Designing a minibinder for a DUF1488 protein

The target is a DUF1488 domain-containing protein from Alphaproteobacteria.

Target sequence: METGTGAAGTGDGQPVWRQDIEALAFRPPGHDGRCAVHRLAFRTLIGGGQPPAAAECLAYFRLHRPAFERAAADKIARRGLPPDASLHLTSRDVGRAMTAEATDTGTAGAGAGRRVN

The starting design is a helical minibinder of 73 residues: SIRELLRRLLRNPGRYLEIADRVIEALRRRGLEGIARDAASFRPSLADGDPHFRREAAEIFARFVRDQLRAAQ

The site on the target includes a loop running from Leu81 to Thr90, with the basic residues Lys75, Arg79 and Arg92 on neighbouring helices. It continues across Ile21, Ala36, His38, Leu40 and Arg43. The binder faces it with helix 3, helix 4 and the loop between them. Every structure and outcome here is computed, and none comes from a measurement. Each trial modifies the current lead, meaning the best design up to that point.

1. Q: Phe42, on binder helix 3, rests against the target's His38 and Leu40. What does tyrosine in place of Phe42 do to binding?
A: It is predicted to enhance binding, and this variant becomes the current lead. Tyrosine meets the same target residues, so it appears to preserve the aromatic packing. The contacts do not show why the added hydroxyl helps.

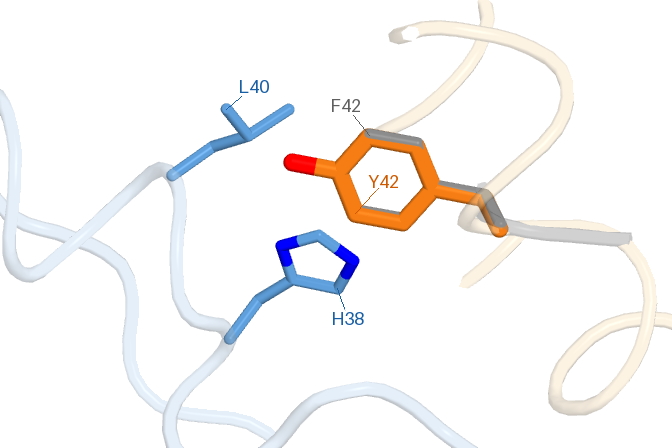
Tyrosine in place of Phe42 beside target His38 and Leu40, with the old side chain gray, the new one orange and target residues blue. Dashes in these pictures mark polar contacts in a single prediction; the discussion ignores those that don't recur across predictions.

2. Q: Glu56, on binder helix 4, forms a salt bridge with target Lys75 and a hydrogen bond to the backbone of target His88. Is alanine in place of Glu56 affinity-enhancing, affinity-reducing or neutral?
A: Strongly affinity-reducing in the prediction, so Glu56 stays. Alanine still touches His88 but offers neither a charge nor a side-chain hydrogen-bond acceptor, which probably explains the drop. Binder Ser41 and Asp50 also lose hydrogen bonds to the target.

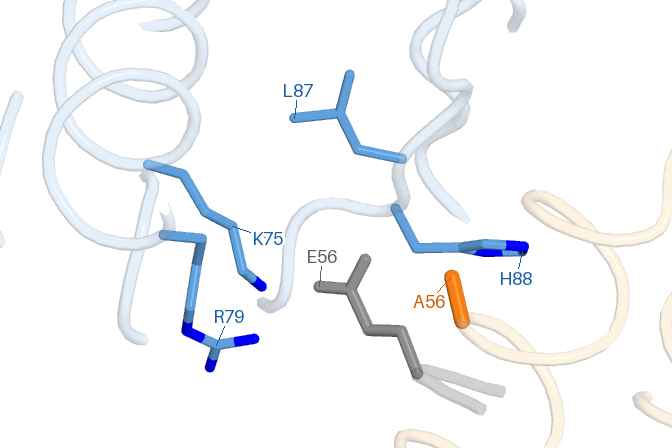
Alanine in place of Glu56, with target Lys75, Arg79, Leu87 and His88.

3. Q: Binder Tyr42 lies against target His38 and Leu40, while Asp67 on helix 4 only grazes target Arg92. With glutamate in place of Tyr42 and asparagine in place of Asp67, is the binder stronger or weaker than the current lead?
A: It is predicted to be much weaker, and neither mutation is kept. The binder can no longer be placed reliably on the target. Trading an aromatic ring for a charge beside nonpolar Leu40 is a plausible cause, though the mutations are not tested separately.

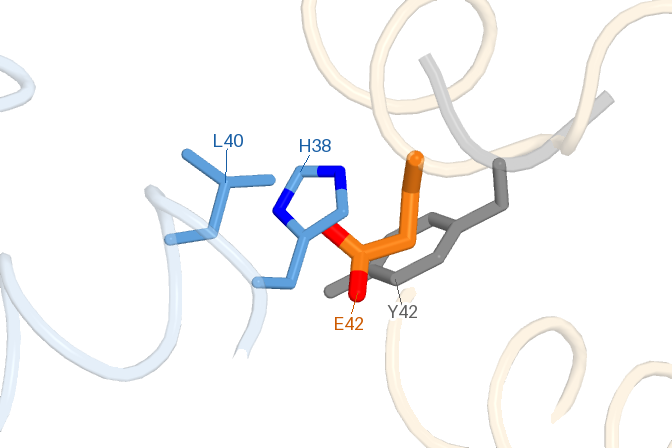
Glutamate in place of Tyr42 near target His38 and Leu40, with the variant overlaid on the earlier design's pose.

4. Q: Ala57, on binder helix 4, makes only faint contact with target His88. Say we put histidine in place of Ala57: gain, loss or no real change in binding?
A: A large predicted loss, so alanine stays. No dependable binding arrangement emerges. There may be too little room for an imidazole ring where this helix passes His88.

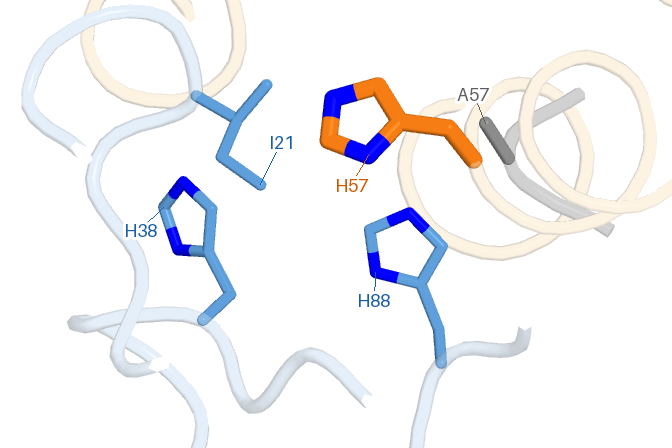
Histidine in place of Ala57, with target Ile21, His38 and His88.

5. Q: Phe53, on binder helix 4, nestles among target Ala36, Ser86, Leu87 and His88. How does isoleucine in place of Phe53 affect binding?
A: It greatly impairs modelled binding and is dropped. Isoleucine touches Ser86 and His88 but no longer Ala36 or Leu87, and binder Asp50 and Glu56 lose their hydrogen bonds to the target backbone. A shorter, branched side chain probably cannot fill the space that the flat ring occupies.

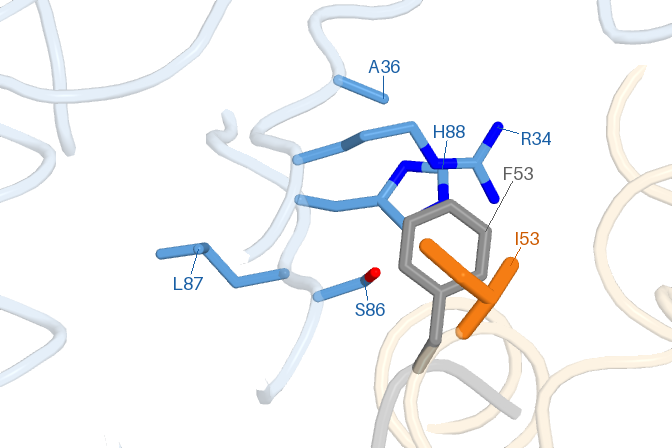
Isoleucine in place of Phe53, with target Ala36, Ser86, Leu87 and His88.

6. Q: Ser41, on binder helix 3, hydrogen-bonds to target His38. How would you classify arginine in place of Ser41: affinity-enhancing, affinity-reducing or neutral?
A: It is computed to be sharply affinity-reducing, so serine remains. Arginine forms a salt bridge with target Glu22 and bonds to His38 through its backbone, but it also approaches the positive charge of target Arg39. The binder shifts, and its His52 leaves target Pro82 and Ala85. Bulk and repulsion seem to cost more than the salt bridge returns.

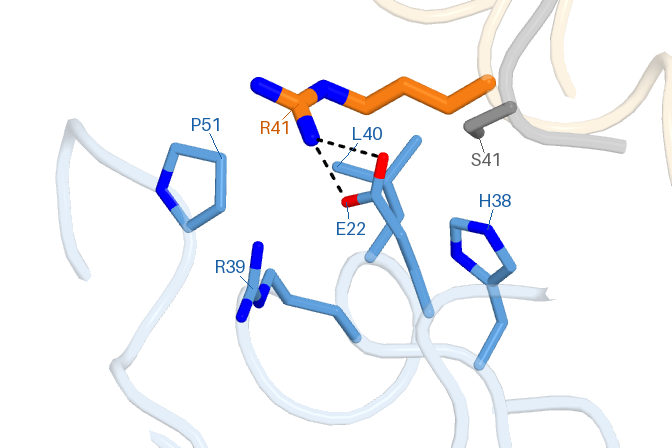
Arginine in place of Ser41, with target Glu22, His38, Arg39 and Leu40.

7. Q: Arg63, on binder helix 4, lies against target Arg92 despite their like charges. Does tyrosine in place of Arg63 make a stronger binder than the current lead, or a weaker one?
A: A weaker one by prediction, and it is not carried forward. Tyrosine touches Arg92 and hydrogen-bonds to it, and binder Asp50, Phe53 and Ala57 gain contacts too. These changes look favorable, so they leave the result unexplained.

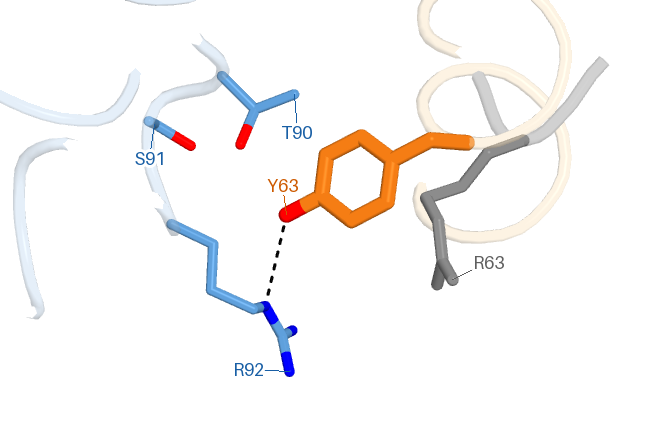
Tyrosine in place of Arg63, with target Thr90, Ser91 and Arg92.

8. Q: Binder Ser41 bonds to target His38, and binder Arg63 leans on target Arg92. Suppose we introduce alanine in place of Ser41 and glutamine in place of Arg63: gain, loss or no real change?
A: A large loss in computed binding, leaving the current lead as it is. Alanine bonds to His38 only through its backbone, and glutamine hardly reaches Arg92. Salt bridges appear elsewhere, but binder Asp50, Phe53 and Glu56 lose hydrogen bonds to the target loop. That looser hold may explain the loss, which cannot be assigned to either mutation alone.

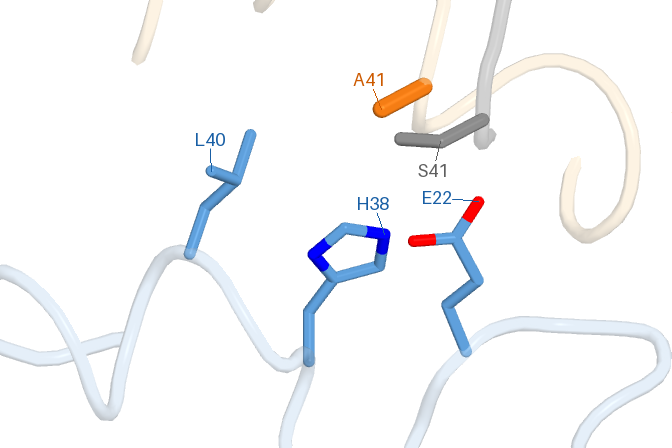
Alanine in place of Ser41, with target Glu22, His38 and Leu40.

9. Q: Binder Phe53 contacts target Ala36, Ser86, Leu87 and His88, and its backbone hydrogen-bonds to His88. What does tyrosine in place of Phe53 do to binding?
A: It is predicted to impair binding severely, so phenylalanine stays. The ring keeps its neighbours, but the backbone hydrogen bond disappears, as does the packing of binder Glu56 against His88. This spot may be too snug or too nonpolar for a hydroxyl.

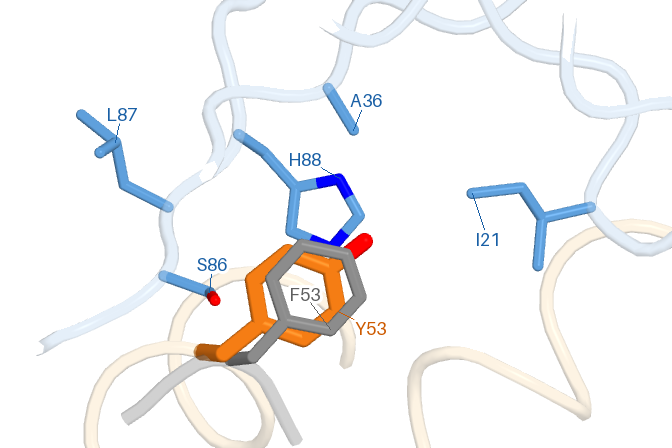
Tyrosine in place of Phe53, with target Ile21, Ala36, Ser86, Leu87 and His88.

10. Q: Pro44, on binder helix 3, touches target Ile21, and Asp48, in the binder's loop, forms a salt bridge with target Arg34. Is glutamate in place of Pro44, together with leucine in place of Asp48, affinity-enhancing, affinity-reducing or neutral?
A: Heavily affinity-reducing, as modelled, and both are discarded. The binder's position becomes too uncertain to assign contacts. Placing a charge near nonpolar Ile21 could hurt, as could removing the partner of Arg34.

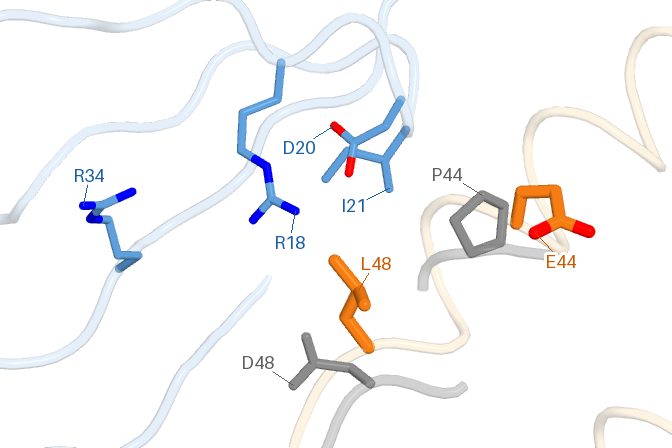
Glutamate in place of Pro44 and leucine in place of Asp48, with target Arg18, Asp20, Ile21 and Arg34.

11. Q: On binder helix 4, Glu56 engages target Lys75 and His88 while lying near target Asp93, and Ile60 rests on target His88 and Thr90. With aspartate in place of Glu56 and serine in place of Ile60, is the binder stronger or weaker than the current lead?
A: It is predicted to be stronger, and becomes the current lead with both mutations. Aspartate keeps the Lys75 salt bridge and the bond to the His88 backbone, pairs with target Arg79 as well, touches target Leu87 and is no longer close to Asp93. Serine hydrogen-bonds to His88, while the backbone of binder Phe53 switches its bond from His88 to target Ser86. The shorter side chains may allow a closer polar fit, although their separate contributions are unknown.

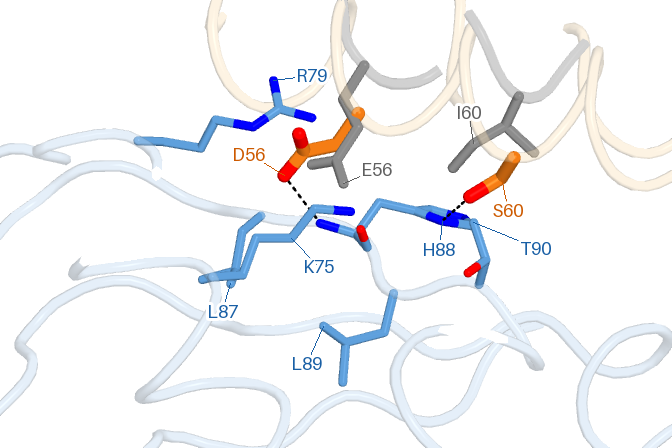
Aspartate in place of Glu56 and serine in place of Ile60, with target Lys75, Arg79, Leu87, His88 and Thr90.

12. Q: On binder helix 4, His52 sits against target Leu81, Pro82 and Ala85, and Ala57 now rests on target His88. Say we put serine in place of His52 and glycine in place of Ala57: gain, loss or no real change?
A: A steep loss in predicted binding, so neither is adopted. Serine bonds to the backbone of target Ser86 but gives up the ring's packing, and glycine scarcely meets His88. The lost surface, and perhaps glycine's tendency to loosen a helix, could each contribute.

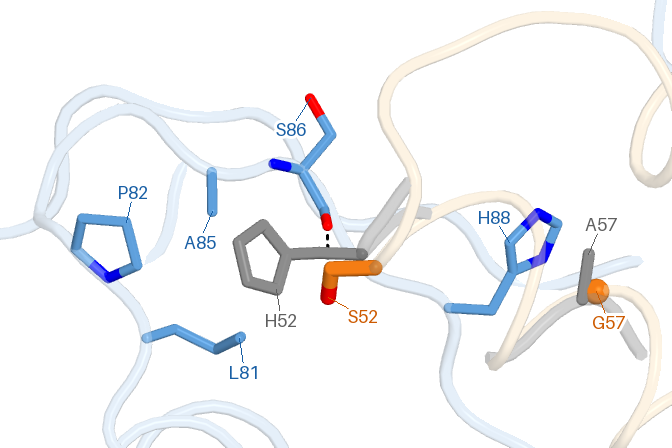
Serine in place of His52 and glycine in place of Ala57, with target Leu81, Pro82, Ala85, Ser86 and His88.

13. Q: Binder Phe53 still lies among target Ala36, Ser86, Leu87 and His88, its backbone now bonded to that of Ser86. How does methionine in place of Phe53 affect binding?
A: It is expected to impair binding greatly and is set aside. Methionine reaches the same residues, but the backbone bond is lost, along with the salt bridge from binder Glu59 to target Lys75. A flexible chain probably seats the helix less well than a rigid phenyl ring.

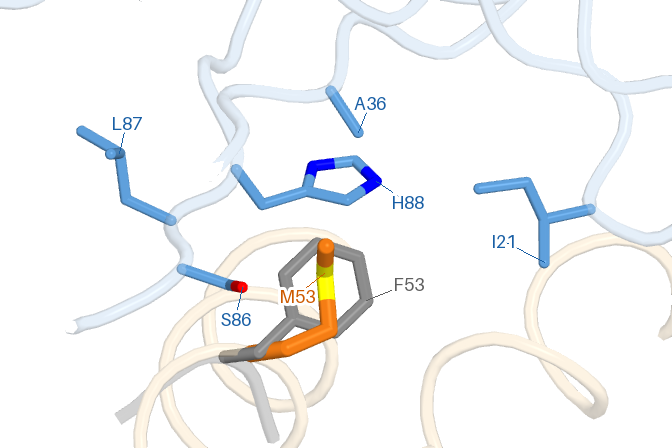
Methionine in place of Phe53, with target Ile21, Ala36, Ser86, Leu87 and His88.

14. Q: Binder Asp56 pairs with target Lys75 and Arg79 and bonds to the backbone of target His88. Would you class alanine in place of Asp56 as affinity-enhancing, affinity-reducing or neutral?
A: Strongly affinity-reducing by computation, so aspartate stays. Alanine retains only the packing against His88. Together with trial 2, this suggests that the basic patch and the loop backbone call for a carboxylate here.

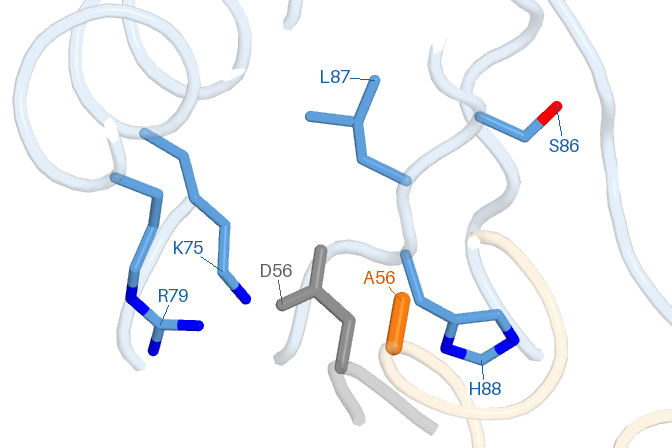
Alanine in place of Asp56, with target Lys75, Arg79, Leu87 and His88.

15. Q: Ser45, on binder helix 3, brushes target Ile21 and His88, while binder His52 covers target Leu81, Pro82 and Ala85. Do alanine in place of Ser45 and serine in place of His52 give a stronger binder than the current lead, or a weaker one?
A: A far weaker one in the prediction, and the current lead stands. Alanine just grazes Ile21, while the new serine hydrogen-bonds to target Arg79, which loses its salt bridge with binder Glu59. As in trial 12, the missing histidine ring is a likely factor, but neither trial isolates it.

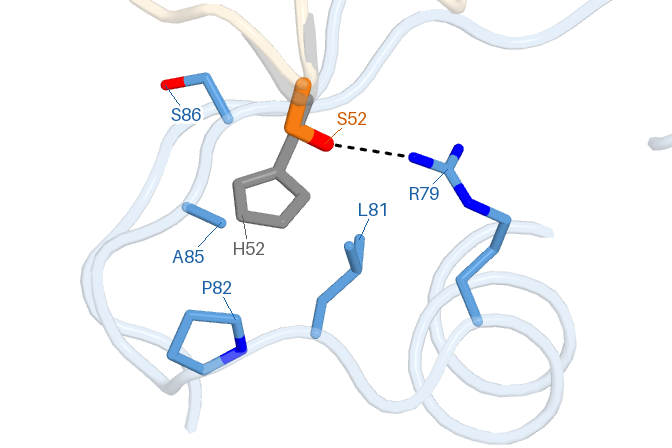
Serine in place of His52, with target Arg79, Leu81, Pro82, Ala85 and Ser86.

16. Q: Binder Asp56 engages target Lys75, Arg79, Leu87 and His88, and binder Ser60 hydrogen-bonds to that same histidine. Suppose we introduce alanine in place of Asp56 and asparagine in place of Ser60: gain, loss or no real change?
A: A large loss in modelled binding, so neither is kept. Both new residues touch His88 without hydrogen-bonding to it, and binder His52 loses contact with target Leu81 and Pro82. Given trial 14, removing the carboxylate is probably enough to explain the result, and asparagine does not make up for it.

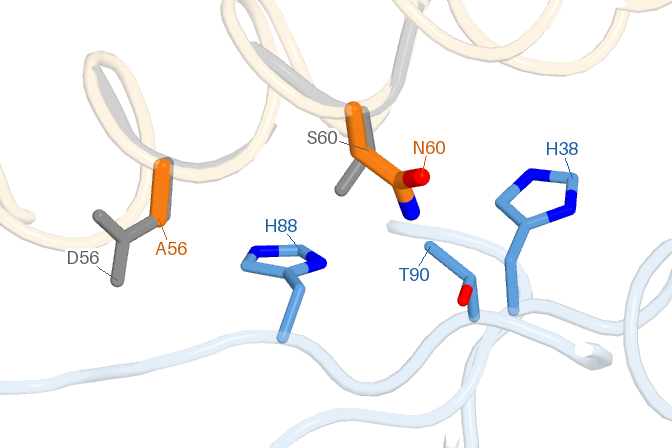
Alanine in place of Asp56 and asparagine in place of Ser60 near target His38, His88 and Thr90, with the old binder overlaid on the new pose.

The best design overall comes from trial 11 and is predicted to bind far better than the starting design, with a confidently modelled interface. It carries tyrosine in place of Phe42, aspartate in place of Glu56 and serine in place of Ile60.

Final sequence: SIRELLRRLLRNPGRYLEIADRVIEALRRRGLEGIARDAASYRPSLADGDPHFRRDAAESFARFVRDQLRAAQ

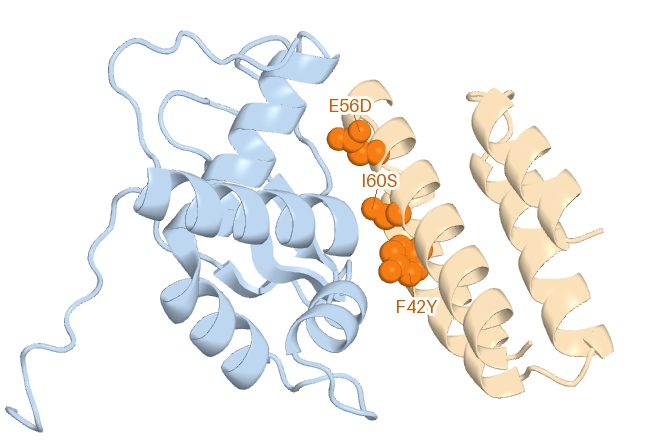
The whole final complex, with the target pale blue, the binder pale orange and the side chains that differ from the start as orange spheres.

The predictions favor a binder whose helix 4 fits closely along the target loop around Ser86, Leu87 and His88. The clearest preferences are at binder positions 53 and 56. Position 53 favors phenylalanine over isoleucine, methionine and even tyrosine. Position 56 favors an acid facing target Lys75 and Arg79, and does best as aspartate combined with serine at 60. Binder position 57 appears to suit a small alanine, and paired mutations suggest keeping the ring of His52.

On binder helix 3, the predictions favor tyrosine at 42 against target His38 and Leu40, with a small, hydrogen-bonding serine at 41. Binder Pro44 and the loop's Asp48 also seem worth keeping, though they are only tested together. The changes to avoid are removing the acid at 56, adding bulk at 41 or 57, and trading packed rings for small or charged side chains. A new salt bridge or the removal of an apparent repulsion is no assurance of a predicted gain: binder Arg63 fares better than tyrosine even beside target Arg92.